Designing a minibinder for the S1 motif domain of translation initiation factor 2 subunit alpha

The target is the S1 motif domain of translation initiation factor 2 subunit alpha from Methanocaldococcus jannaschii.

Target sequence: GDIVIGTVKDVKPYGAFVELLEYPGKEGMIHISEVTSGWVKNIRDHVKVGQRVVAKVLRVDERKGHIDLSLK

Starting binder sequence: SNNYGAKSLAKKEAKRRRRRKLLIKLVKEAKAKGDEDQVVYFIEHLVRDFDMSRKDIRKYLPGIDPKLIDEAVKEVEEERAQ

All structures and binding effects described here are computed, and only experiments could confirm them.

Round 1. What does N3L, in a loop of the starting binder, do? Prediction: Predicted affinity is essentially unchanged. Neither asparagine nor leucine makes a lasting contact with the target, and the starting design remains the baseline.

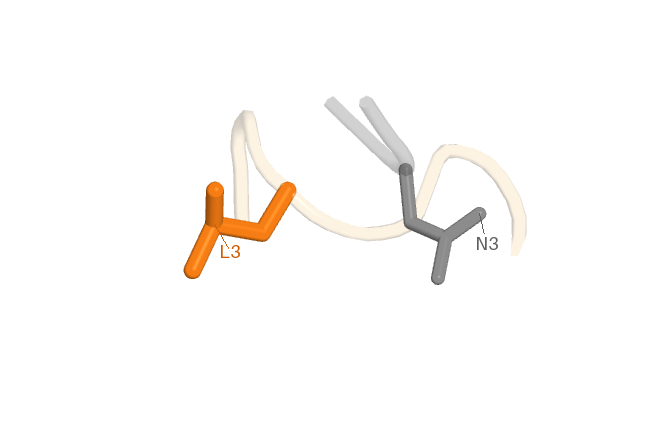
N3L, with the old side chain in gray and the new in orange; target residues, blue in close-ups, are too distant to appear. These views use one predicted model apiece and draw its polar contacts as dashes; the text goes by what most predictions agree on, which may be fewer bonds.

Round 2. How does L22H, in the binder's first helix, fare? Prediction: Predicted binding is weaker, so leucine stays. L22 rests against target I5, whereas the histidine variant cannot be placed reliably. A polar ring probably suits that hydrophobic side chain less well.

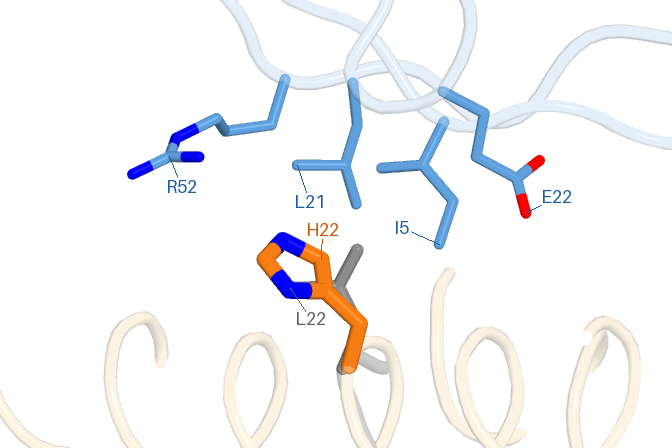
L22H with target I5, L21, E22 and R52.

Round 3. What follows from F42L, in the binder's second helix? Prediction: Predicted affinity increases greatly, and this variant becomes the baseline. Phenylalanine lies against target R52 and V54, while leucine only grazes R52. Binder L26 now reaches target L21 and binder Q38 settles against R52, although binder D49 loses its packing with target I3. The smaller side chain may let its neighbors sit more snugly around R52.

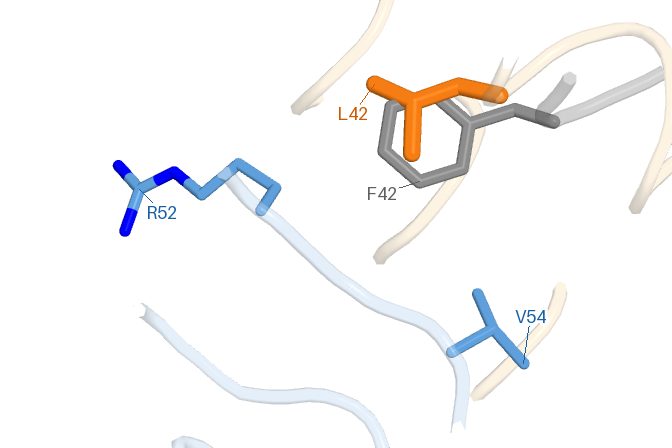
F42L beside target R52 and V54.

Round 4. What is the effect of H45F, further along that helix? Prediction: The variant is a much poorer predicted binder and is dropped. Either ring packs against target V54, but packing is lost between binder R19 and target E22, and between binder F50 and target I3. The larger ring may nudge the binder out of position.

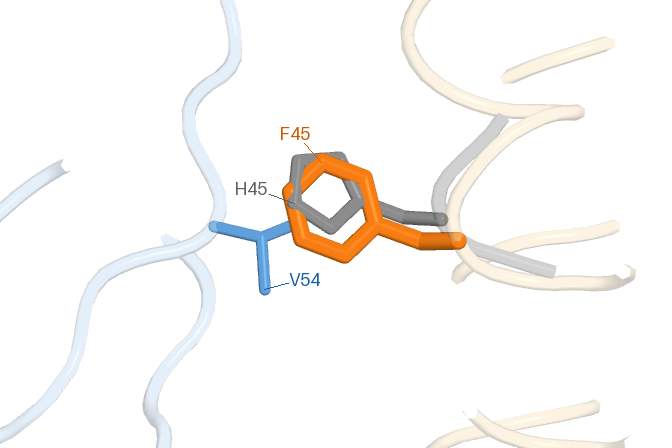
H45F next to target V54.

Round 5. How does N3L behave with L42 in place? Prediction: Predicted binding is about the same, and the baseline stands. Binder D49 regains its packing against target I3, but the edited position still has no persistent partner.

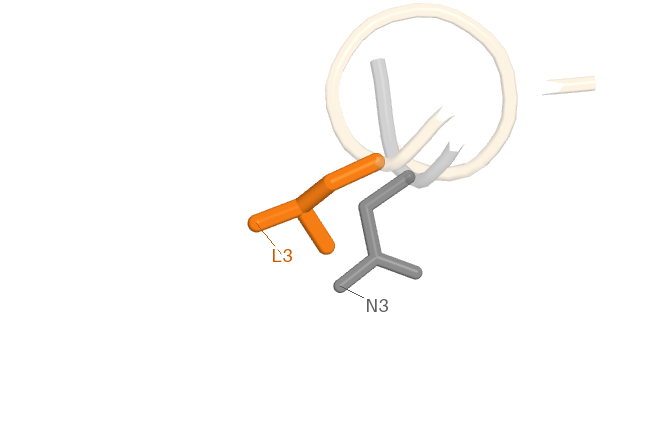
N3L, with no target residue near enough to show.

Round 6. What about Y4F, at the start of the first helix? Prediction: The edit is expected neither to help nor to hurt, and is not kept. Neither ring steadily engages the target, which may be why the tyrosine hydroxyl is dispensable.

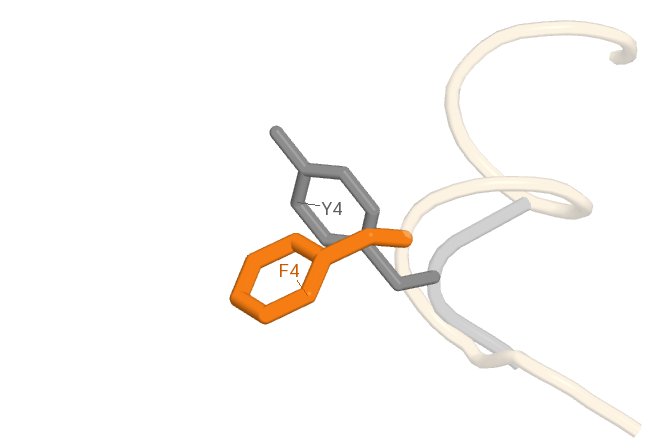
Y4F, with the target out of range.

Round 7. What happens with R19H, in the first helix? Prediction: Predicted affinity decreases sharply, so arginine is retained. R19 forms salt bridges with target D2 and E22, hydrogen bonds to the backbone of target I3, and lies against I3, I5 and E22. Histidine hydrogen bonds and packs with E22 alone, and binder F50 also loses its packing with I3. The short, mostly neutral ring apparently cannot span this acidic and hydrophobic patch.

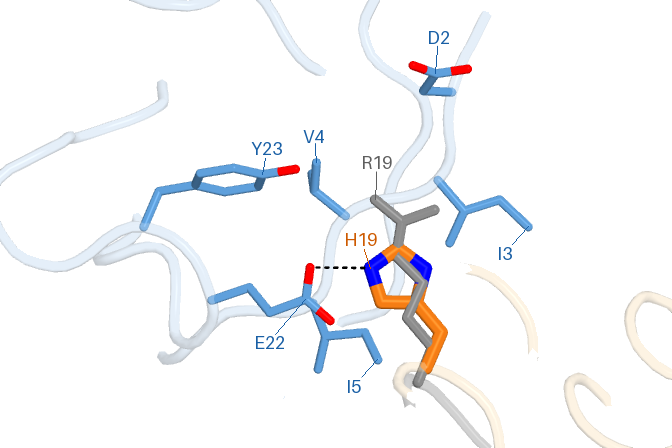
R19H among target D2, I3, I5, E22 and Y23.

Round 8. How does the design respond to F50Y, in the second helix? Prediction: The edit is expected to hurt and is set aside. Phenylalanine packs against target I3, which tyrosine only brushes. The added hydroxyl may be awkward to accommodate beside a nonpolar surface.

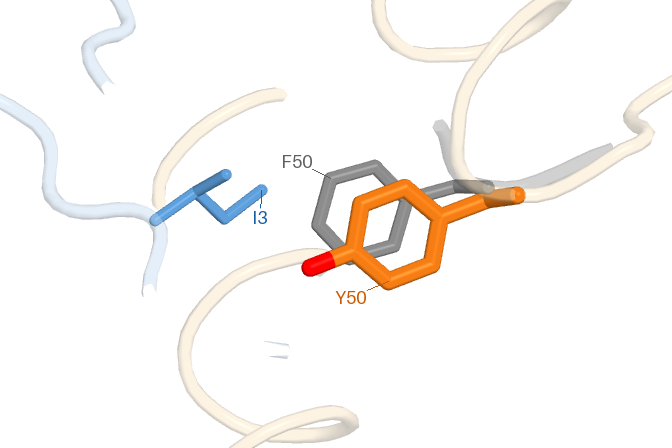
F50Y alongside target I3.

Round 9. What does Q38K, also in the second helix, change? Prediction: Predicted binding is far weaker, and glutamine stays. Q38 rests against target R52 and hydrogen bonds to its backbone. Lysine would bring a positive charge toward that arginine, so repulsion is plausible, but the variant's placement is too uncertain to show it.

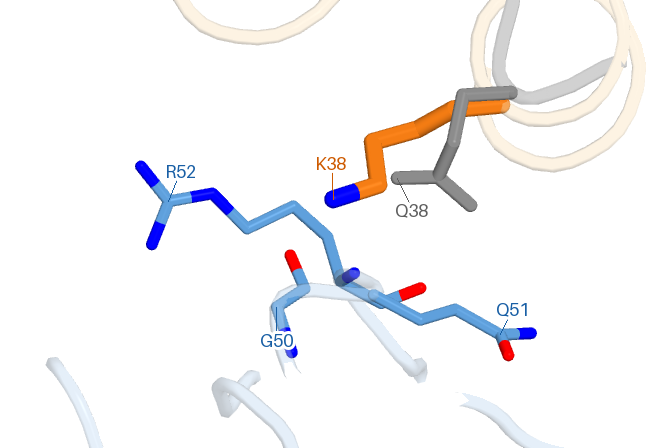
Q38K, overlaid on the earlier design's pose, with target G50, Q51 and R52.

Round 10. What comes of L26F, in the first helix? Prediction: Predicted affinity holds roughly level, so the baseline keeps leucine. Phenylalanine preserves the contacts with target L21 and R52 and adds target I5, while binder Q38 stops packing against R52. The gain and loss may cancel.

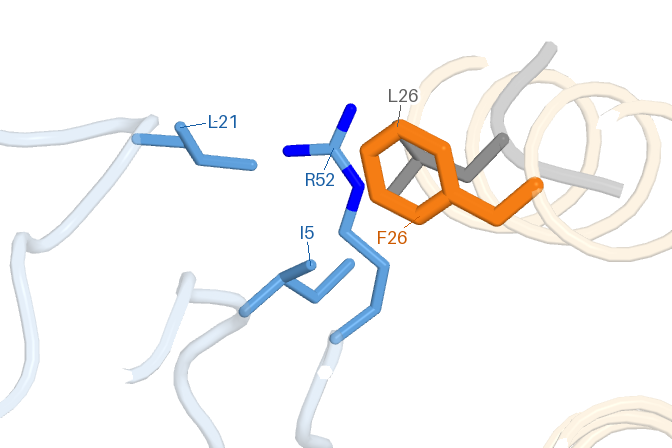
L26F with target I5, L21 and R52.

Round 11. How does E29D, a helical turn further on, turn out? Prediction: The variant is a comparable predicted binder and is not adopted. Glutamate forms a salt bridge with target R52, whereas the shorter aspartate has no stable contact. That bridge therefore seems to contribute little.

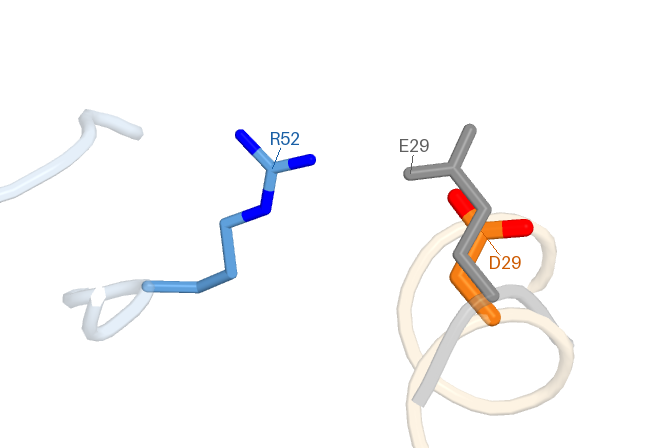
E29D near target R52.

Round 12. What does D49N do in the second helix? Prediction: Predicted binding is stronger, and N49 joins L42 in the baseline. Aspartate only skims target I3 and V54, while asparagine packs against I3. Removing the charge probably makes it easier to approach these hydrophobic strand residues.

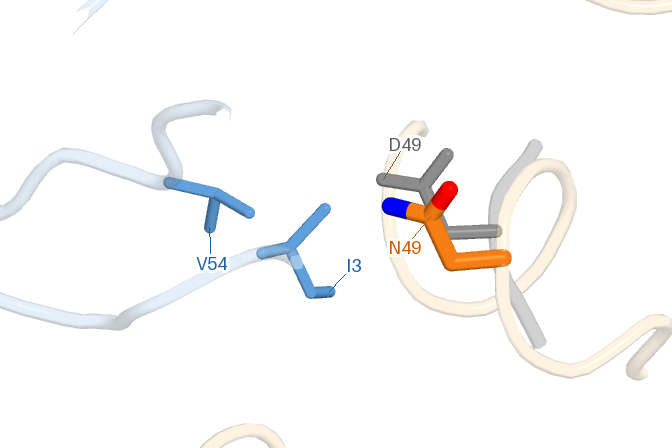
D49N beside target I3 and V54.

Round 13. What happens when L42F restores the starting residue alongside N49? Prediction: Predicted affinity decreases steeply, so L42 is kept. Phenylalanine presses against target R52 and V54, which leucine touches only lightly. However, binder L26 loses target L21, and binder Q38 loses both its packing and its backbone hydrogen bond with R52. This mirrors round 3 and suggests that bulk here costs more valuable contacts nearby.

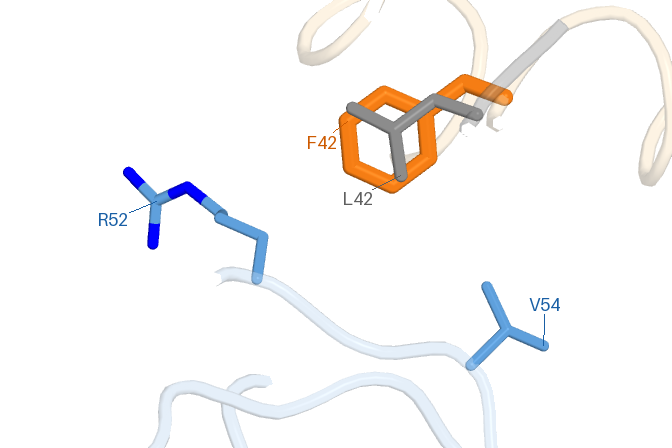
L42F with target R52 and V54.

Round 14. Where does N49I take the design? Prediction: The edit is expected to help, and I49 enters the baseline. Both side chains pack against target I3, but isoleucine likely offers a better nonpolar match. Binder K33 also comes close to target R52, a pairing of positive charges that does not account for the gain.

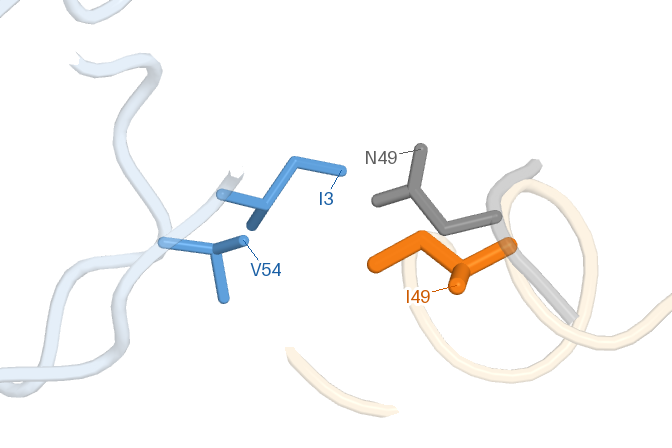
N49I next to target I3 and V54.

Round 15. What is the result of Y41N, in the second helix? Prediction: This is a far poorer predicted binder, and tyrosine remains. Y41 lies against target V53 and hydrogen bonds to the backbone of target V54. Asparagine makes only a glancing contact with target R52 and is probably too short to fill either role.

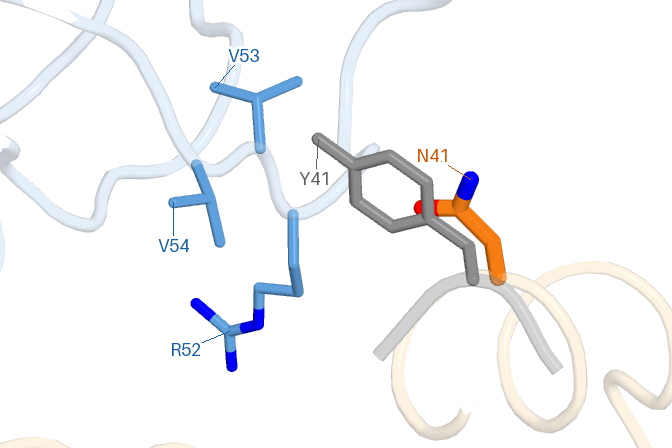
Y41N with target R52, V53 and V54.

Round 16. What does N3L do to a baseline carrying L42 and I49? Prediction: Predicted binding shows no clear change, and the edit is left out. The loop position again has no settled contact with the target.

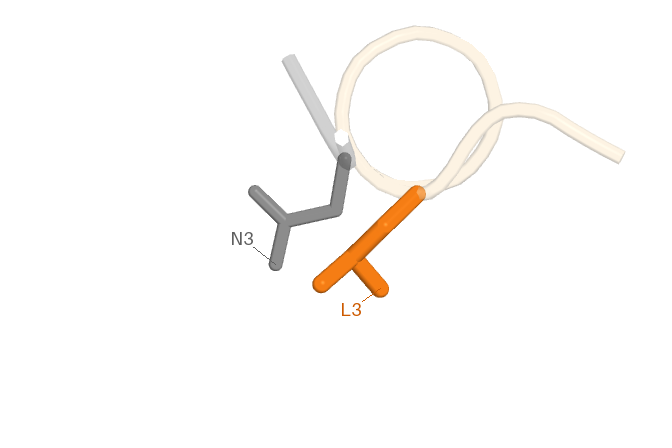
N3L, with no target residue close enough to draw.

Round 17. How does R19N fare in the first helix? Prediction: Predicted binding is much weaker, so the baseline keeps arginine. Asparagine retains the hydrogen bond to the target's I3 backbone and the packing against I5, but loses the salt bridges to target D2 and E22 and the packing against I3. Together with R19H, this suggests that the position needs both reach and positive charge.

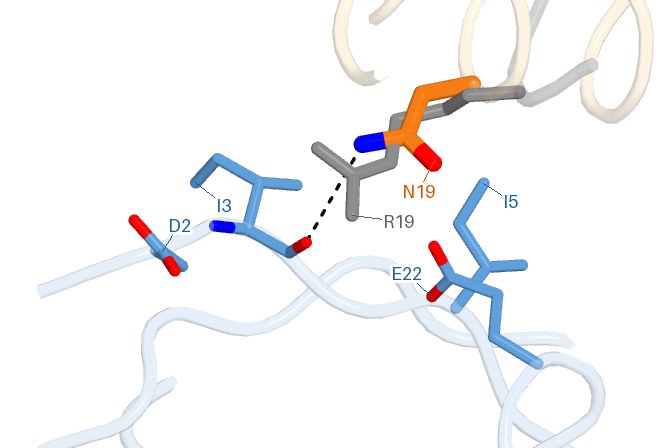
R19N among target D2, I3, I5 and E22.

The best design overall carries F42L and D49I, the latter reached by way of asparagine. It is a far better predicted binder than the start, and its interface is modelled with confidence.

Final binder sequence: SNNYGAKSLAKKEAKRRRRRKLLIKLVKEAKAKGDEDQVVYLIEHLVRIFDMSRKDIRKYLPGIDPKLIDEAVKEVEEERAQ

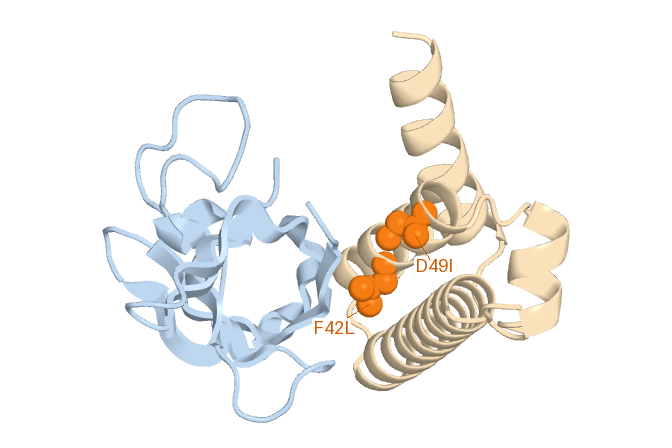
The final complex, with the target in pale blue, the binder in pale orange and the side chains changed by F42L and D49I as orange spheres.

What does this target want from a binder? The predictions favor nonpolar cover for the target's strand residues I3 and I5: leucine over histidine at binder position 22, and isoleucine over asparagine or aspartate at 49. Phenylalanine is preferred to tyrosine at 50, although its contact with I3 does not persist in the final model. They also favor binder side chains long enough to combine packing with hydrogen bonds to the target's backbone: Q38 at target R52, Y41 at target V53 and V54, and R19 at target I3, where the arginine also pairs with D2 and E22.

Fit appears to matter more than bulk, with leucine preferred at binder position 42 and histidine at 45. The predictions argue against phenylalanine at either site, lysine at 38, and shorter polar replacements for R19 or Y41. The edits tried at binder positions 3, 4, 26 and 29 make little predicted difference.